# Side-chain swaps in a nanobody against a DUF3253 domain-containing protein

The target was a DUF3253 domain-containing protein from Actinomycetes.

Target sequence: MPDHPSADELRAEILRIAEQRGSDKTLCPSEAARGLGGDTWRDLMPEARRIAFDLAGEGLVDVTQHGDRVEPGVRGPIRIRWVGEPG

Starting nanobody (VHH), numbered sequentially along the chain: QVQLVESGGGLVQAGGSLRLSCAASGRTSSLYAMGWFRQAPGKEREFVAAISWGVGRTYYADSVKGRFTISRDNAKNTVYLQMNSLKPEDTAVYYCAASLLGKRLRYPEAYNYWGQGTQVTVSS

The two are predicted to dock like this:
């Protein structure tokens, strides 16, 4: 299936992996990108990163570097940690 | 981009059971969760149950806990609502819904796609 994944699909994949790992673990945005993008997964990285910060703004995840929450615009690799809604 | 088709509604005696199905088609890989709402005549649409697509976390309205079970078959892009111990007050049109969001799943505004509904009638 050669279609490029949509932003909605990438968002869903990030949420899926983050929730599966729980709040004690993290994922790199590349894990969602690789799950959807096949050989061209790197092309998805800017959008995966943008989506990660959008999800953090919605309160669904935290975006971190070295364990600290970071704001959009930081340089370097980020991690995504599930937060979810309070039960 | 996603179409939902409900089935399994009908007429049943109080105390009986029904199983509703909702098949999703289209770009279903974008979905975070699917759920069921119902609307009785003269009432607002109310939340019944939801299940997350990834981890299978379930959510239930208090009025149906212990009687209804939501489940999914990801390979078929289908969710099910097993309704046991049915009561006349369960009579309603049941709507399948699908969400991209990941929050506020008990509220209709969290759902981006809706089915056309299936009637469930529980007689005394």
């Amino acid at each position: 299936m050669p279609d490029h994944p949509s932003a909605d699909e990438l968002r869903a994949e990030i949420l899926r992996i983050a929730e599966q790992r729980g709040s004690d673990k993290t994922l790199c945005p590349s894990e969602a990108a690789r799950g959807l993008g096949g050989d061209t997964w790197r092309d998805l990285m800017p959008e995966a990163r943008r989506i990660a910060f959008d999800l953090a703004g919605e309160g669904l995840v935290d975006v971190t570097q070295h364990g600290d929450r970071v704001e959009p615009g930081v340089r370097g690799p980020i991690r995504i940690r599930w937060v979810g809604e309070p039960g | 981009q996603v179409q939902l088709v409900e089935s399994g509604g009908g007429l049943v005696q109080a105390g009986g059971s029904l199983r509703l199905s909702c098949a999703a088609s289209g770009r279903t890989s974008s979905l975070y969760a699917m759920g069921w709402f119902r609307q009785a005549p003269g009432k607002e649409r109310e939340f019944v149950a939801a299940i997350s697509w990834g981890v299978g976390r379930t959510y239930y309205a208090d009025s149906v806990k212990g009687r209804f079970t939501i489940s999914r078959d990801n390979a078929k892009n289908t969710v099910y609502l097993q309704m046991n111990s049915l009561k006349p007050e369960d009579t309603a049109v049941y709507y399948c819904a699908a969400s991209l969001l990941g929050k506020r799943l008990r509220y209709p505004e969290a759902y981006n796609y809706w089915g056309q509904g299936t009637q469930v009638t529980v007689s005394s």

All structures and outcomes described here were computed rather than measured, and remain unverified predictions.

## Trial 1: L100F

Against the starting design, L100F in the binder's CDR3 likely lost on binding. Neither version could be placed reliably on the target, so there were no contacts to explain why a rigid aromatic ring fared worse than leucine. The starting sequence remained the working design.

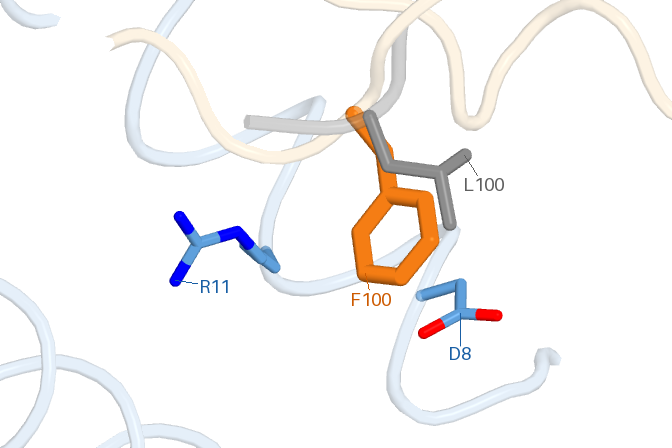
L100F near target D8 and R11, with the old side chain in gray, the new one in orange and target residues in blue. Dashes in these pictures mark polar contacts in a single prediction; the text goes by what most predictions agree on, which may be fewer bonds.

## Trial 2: S30F

Following S30F in CDR1, the complex showed impaired predicted binding. A small hydroxyl-bearing side chain had become a large hydrophobic one, but the binder still had no dependable orientation on the target, leaving the cause unclear. Serine stayed.

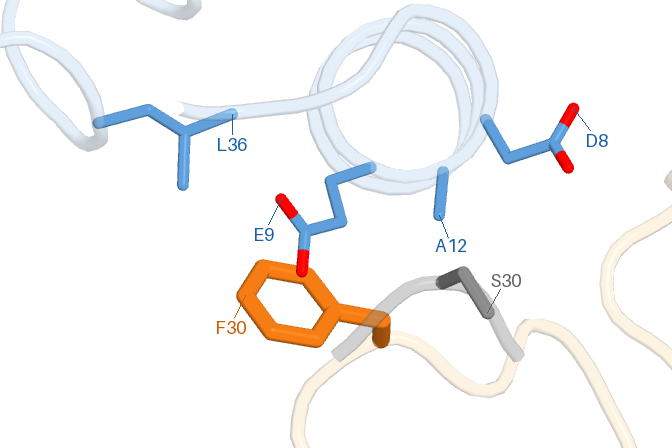
S30F with target D8, E9, A12 and L36.

## Trial 3: S30V

With S30V in place, the binder outperformed the working design in predicted binding. A credible complex emerged, with binder V30 lying against the target's helical residues D8 and E9. Even acidic residues offer carbon surfaces for packing, and compact valine plausibly fitted these where phenylalanine had been too bulky. S30V was carried forward.

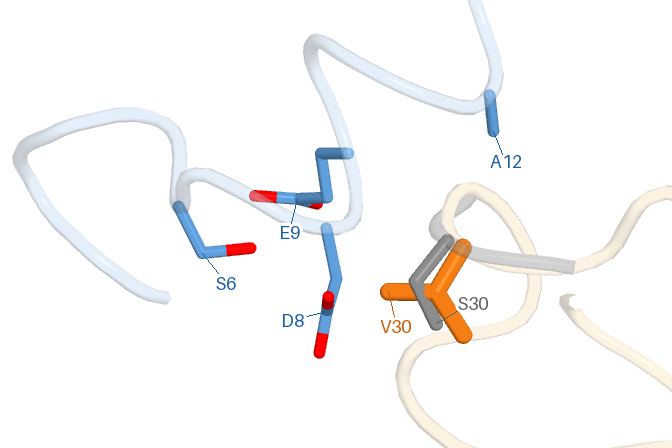
S30V with target S6, D8, E9 and A12.

## Trial 4: Y32N

In the CDR1 mutant Y32N, predicted target binding was greatly diminished. The tyrosine had rested against target L15, E19 and W82 while hydrogen bonding to E19; with asparagine, the binder's placement became uncertain. Asparagine can form hydrogen bonds too, so what it lacked was probably the reach and broad packing face of the ring. Tyrosine was retained.

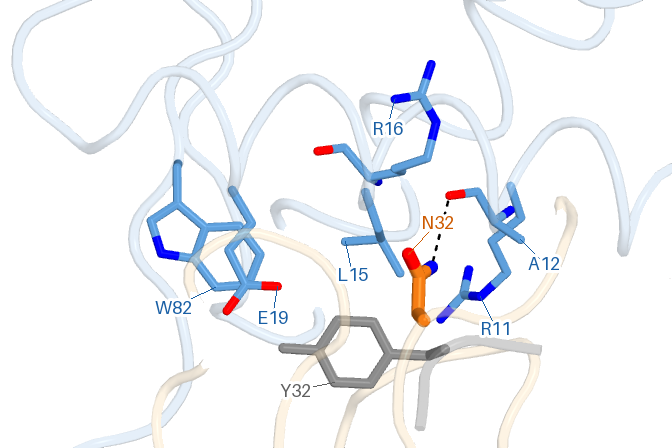
Y32N among target R11, A12, L15, R16, E19 and W82.

## Trial 5: R57K

R57K in CDR2 had a roughly neutral influence on modelled binding. Arginine had formed a salt bridge with target E19, whereas the shorter lysine only grazed it. Either that bridge contributed little, or a positive charge nearby was sufficient. With no clear gain, the working design kept arginine.

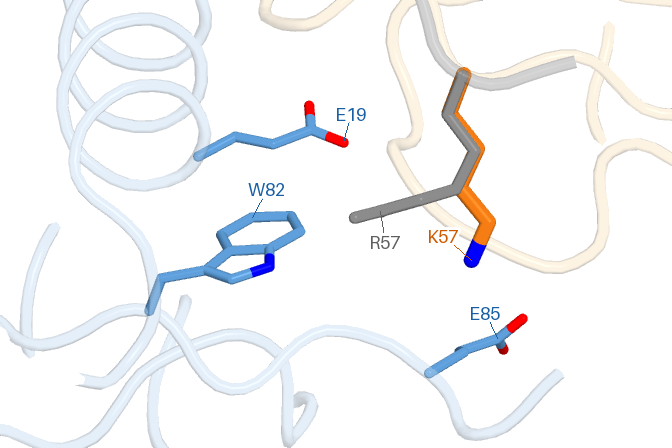
R57K with target E19, W82 and E85.

## Trial 6: S52D

Against the working design, S52D in CDR2 likely lost heavily on binding. The serine had made only glancing contact with target E19, yet the aspartate variant yielded no trustworthy complex. Repulsion between neighbouring carboxylates was a reasonable explanation, since charge can matter even where contact is slight. The swap was dropped.

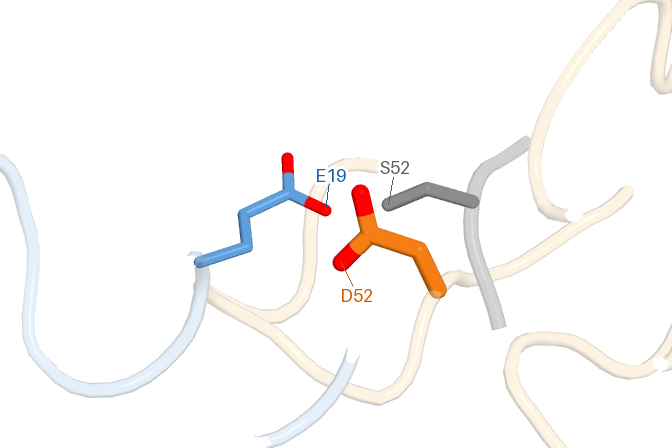
S52D beside target E19.

## Trial 7: S29M

Following S29M in CDR1, predicted binding was severely impaired. Binder S29 had sat against target E9 and hydrogen bonded to it, and without the serine no reliable binding mode remained. Methionine has no hydroxyl to offer a carboxylate and needs more room, either of which could have unsettled the loop. Serine was kept.

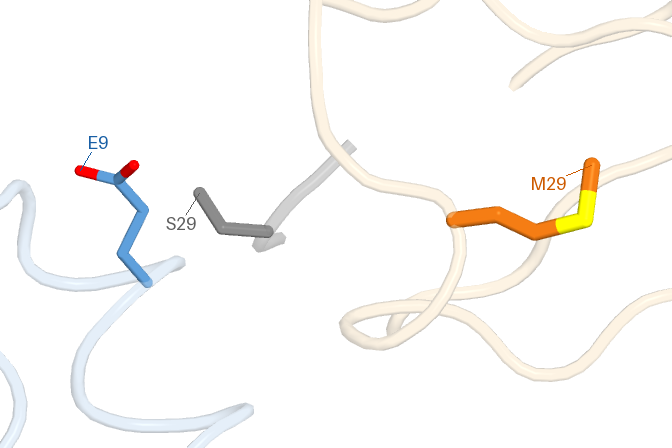
S29M laid onto the earlier design's pose, beside target E9.

## Trial 8: L100W

With L100W in CDR3, the binder was predicted to underperform the working design by a wide margin. Leucine had packed against target D8, with a backbone hydrogen bond to target R11, while the tryptophan variant could not be positioned with confidence. Together with L100F, this suggested that aromatic bulk fitted poorly here. Leucine stayed.

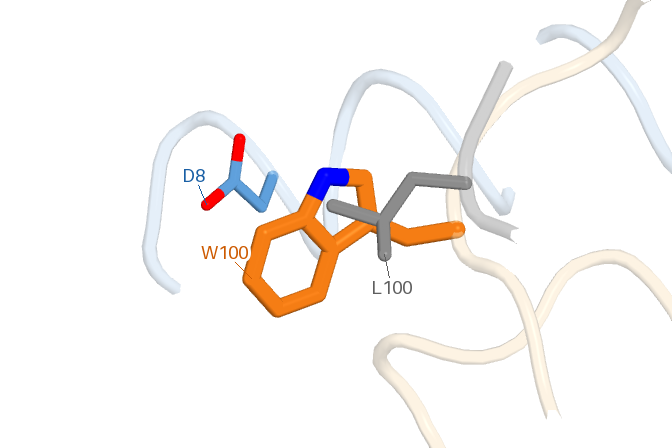
L100W beside target D8.

## Trial 9: G102P

In the CDR3 mutant G102P, predicted target binding was greatly enhanced. Glycine had merely brushed target L60, but proline nestled against L15, L60 and W82, a hydrophobic patch assembled from a helix, a loop and a strand. Its ring probably supplied nonpolar surface while also restraining a flexible backbone.

The surroundings shifted too. Binder L101 gained packing against target L60, and binder K103 formed a salt bridge with target E58. In exchange, binder Y32 left target L15, and binder L100 gave up its packing on target D8 and its backbone hydrogen bond to R11. G102P joined S30V in the working design.

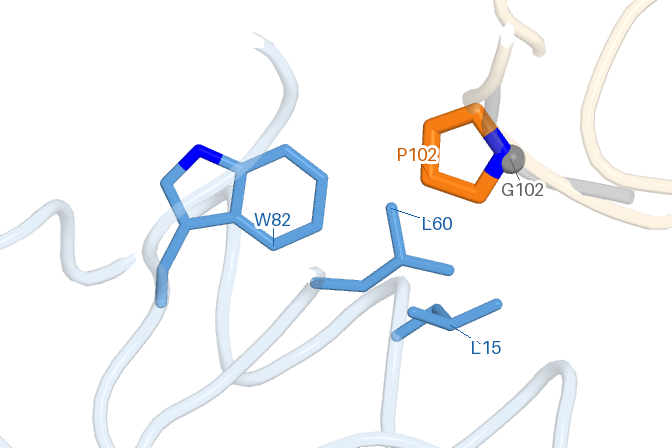
G102P with target L15, L60 and W82.

## Trial 10: P102F

P102F, at the same CDR3 position, strongly disfavored modelled binding. Proline's fit against target L15, L60 and W82 gave way to a complex too uncertain to interpret. Hydrophobicity alone apparently did not suffice: phenylalanine may have been too large, and it also released the backbone restraint. Proline remained.

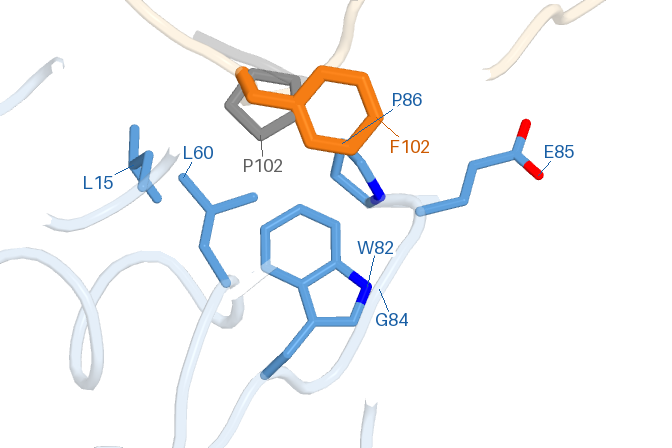
P102F among target L15, L60, W82, G84, E85 and P86.

## Trial 11: L31P

Against the working design, L31P in CDR1 likely lost badly on binding. Both leucine and proline scarcely reached target A12, so the informative changes lay next door. Binder S29 lost its hydrogen bond and packing with target E9, binder V30 traded target D8 for A12, and binder Y32 regained target L15. Proline probably reshaped the loop at the expense of its hold on the acidic pair. The swap was discarded.

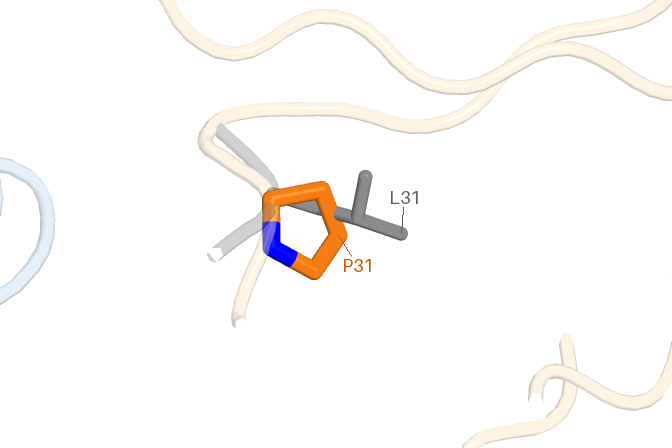
L31P, with no target residue close enough to be drawn.

## Trial 12: L100P

Following L100P in CDR3, the complex showed sharply impaired predicted binding. Leucine was by now only skimming target R11 and L15, and proline kept the faint L15 contact. However, neighbouring binder L101 came away from target L60. Position 100 therefore seemed to help shape the loop, a role that proline and the aromatics may all have disturbed. Leucine was retained.

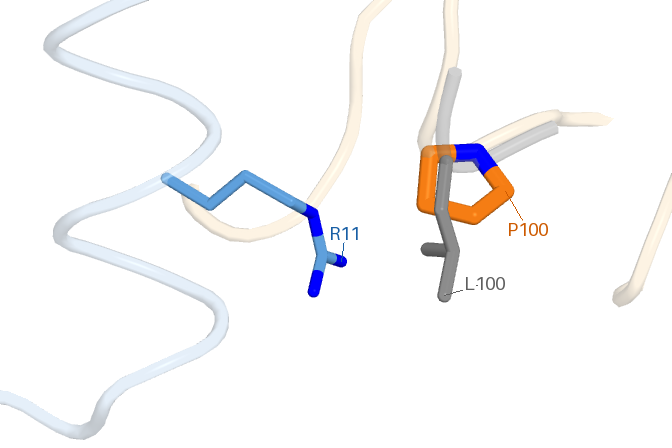
L100P beside target R11.

## Trial 13: K103N

With K103N in CDR3, the binder fell short of the working design in computed binding. Lysine had paired with target E58 and lain against E85. Asparagine kept the E85 contact and added one with target L60, but the salt bridge disappeared, as did the packing of binder L101 on L60. A long, positive side chain appeared better suited to these acidic surroundings, and lysine stayed.

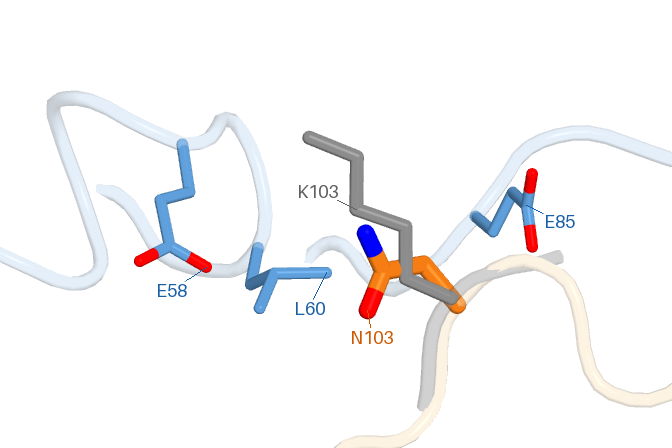
K103N with target E58, L60 and E85.

## Trial 14: R57K

In the CDR2 mutant R57K, now made with G102P present, predicted target binding was essentially preserved. Once again, the salt bridge to target E19 dwindled to a marginal contact. The repeat suggested that either basic residue would serve, although it did not test whether the charge itself was needed. Arginine remained.

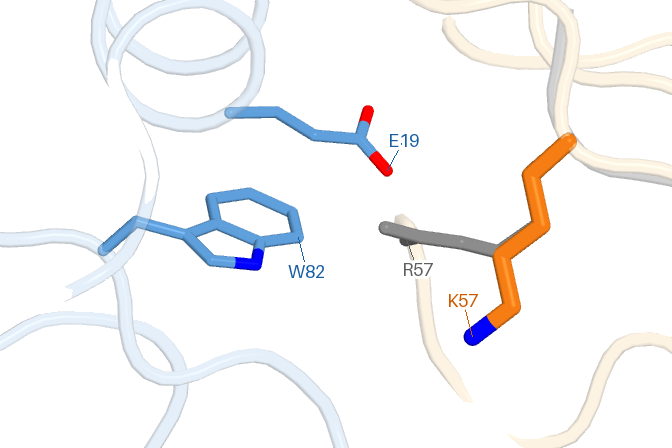
R57K with target E19 and W82.

## Trial 15: P102A

P102A within CDR3 strongly disfavored predicted binding. Alanine still met target L15 and L60 but not W82, and binder L101 lost its packing on L60. Contacts from the glycine version returned: binder Y32 with target L15, and binder L100 with target D8 and R11. This partial reversion suggested that proline's ring both covered the patch and organized the loop in a way a methyl group could not. Proline was kept.

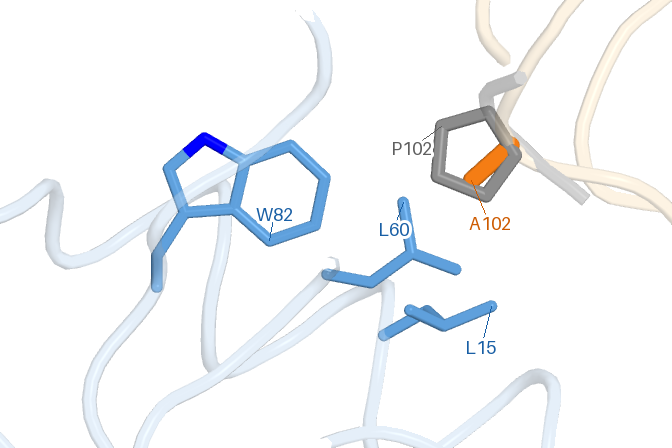
P102A with target L15, L60 and W82.

## Trial 16: V55N

Against the working design, V55N in CDR2 likely lost on binding by a large margin. Valine had leaned on target E19 and Q20, whereas asparagine held only E19. Binder R57 also lost its salt bridge, and binder L101 its packing on target L60. Since R57K had shed that bridge with little effect, poorer packing was the likelier cause. Valine stayed.

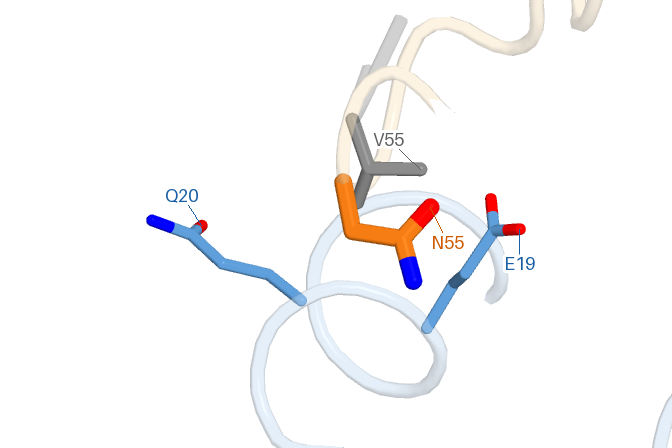
V55N beside target E19 and Q20.

## Trial 17: Y32V

Following Y32V in CDR1, modelled binding was impaired. Valine settled against target A12, abandoning tyrosine's hydrogen bond to E19 and its packing on E19 and W82. Binder V55 also lost target Q20, binder R57 its salt bridge, and binder P102 target W82. A new hydrogen bond from binder K103 to the backbone of target E58 apparently did not compensate. Tyrosine, which seemed to support contacts across all three loops, was retained.

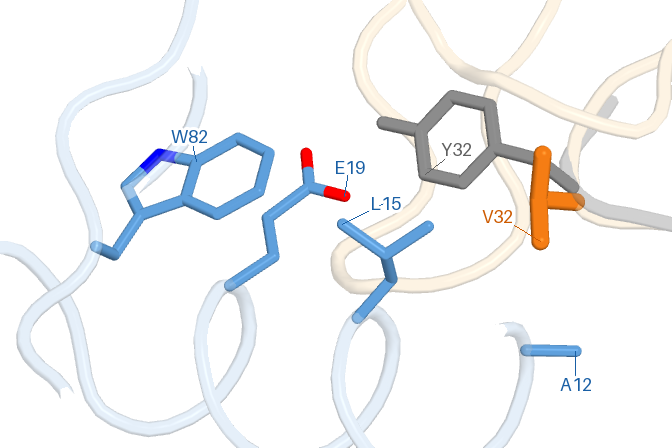
Y32V with target A12, L15, E19 and W82.

## Trial 18: Y32H

With Y32H in place, the binder fell far below the working design in predicted binding. Histidine kept a hydrogen bond to target E19 but packed against L15 and R16 instead of E19 and W82. Binder G54 gained a backbone hydrogen bond to target E19 and binder K103 bonded to the backbone of target E58, while binder R57 lost its salt bridge.

Hydrogen bonding alone thus seemed unable to replace tyrosine's fit, though the contacts did not explain why histidine cost more than valine. The swap was not kept.

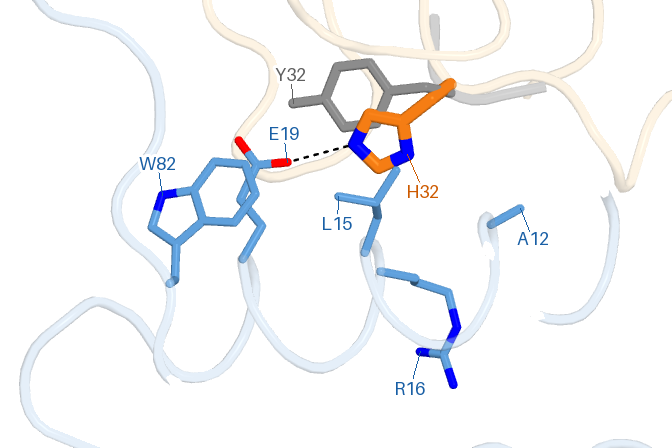
Y32H among target A12, L15, R16, E19 and W82.

## The best design and what this target wants

The best design was S30V/G102P. Its predicted binding was far better than that of the start, and its interface was modelled with moderate confidence.

Final sequence: QVQLVESGGGLVQAGGSLRLSCAASGRTSVLYAMGWFRQAPGKEREFVAAISWGVGRTYYADSVKGRFTISRDNAKNTVYLQMNSLKPEDTAVYYCAASLLPKRLRYPEAYNYWGQGTQVTVSS

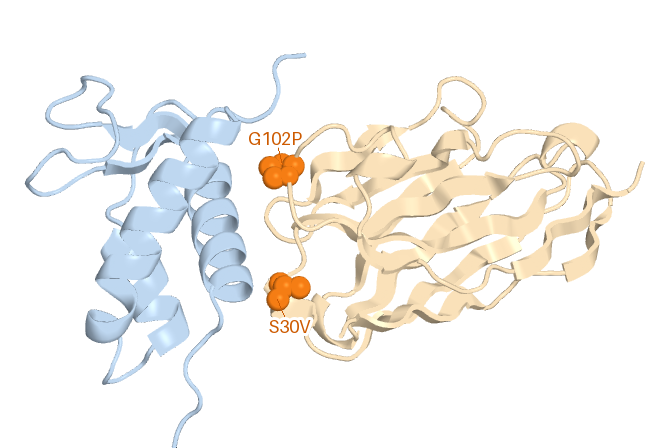
The whole final complex, with the target in pale blue, the binder in pale orange and the side chains changed by S30V/G102P as orange spheres.

The predictions favored a binder that covered the target's hydrophobic L15, L60 and W82 patch while engaging the acidic residues around it. In CDR3, that meant proline at 102, where glycine, alanine and phenylalanine all fared much worse, and a long basic side chain at 103 to reach target E58. Binder L101 packed against target L60 and binder R104 made a backbone hydrogen bond to target E85, though neither was varied.

Around target E19, the predictions favored tyrosine at binder position 32, combining a hydrogen bond with packing that extended to target W82. They also preferred nonpolar valine at 55, and accepted either arginine or lysine at 57. At target D8 and E9, they favored a small hydrogen-bonding serine at binder position 29 and a compact valine at 30.

On the same computed evidence, the changes to avoid in the binder were aromatic bulk at 30, 100 or 102, methionine at 29, a negative charge at 52, shorter side chains at 32, and asparagine at 55 or 103. Proline depended on its setting: it was favored at 102, where its ring met the hydrophobic patch, and strongly disfavored at 31 and 100, where it hardly reached the target and its neighbours lost contacts.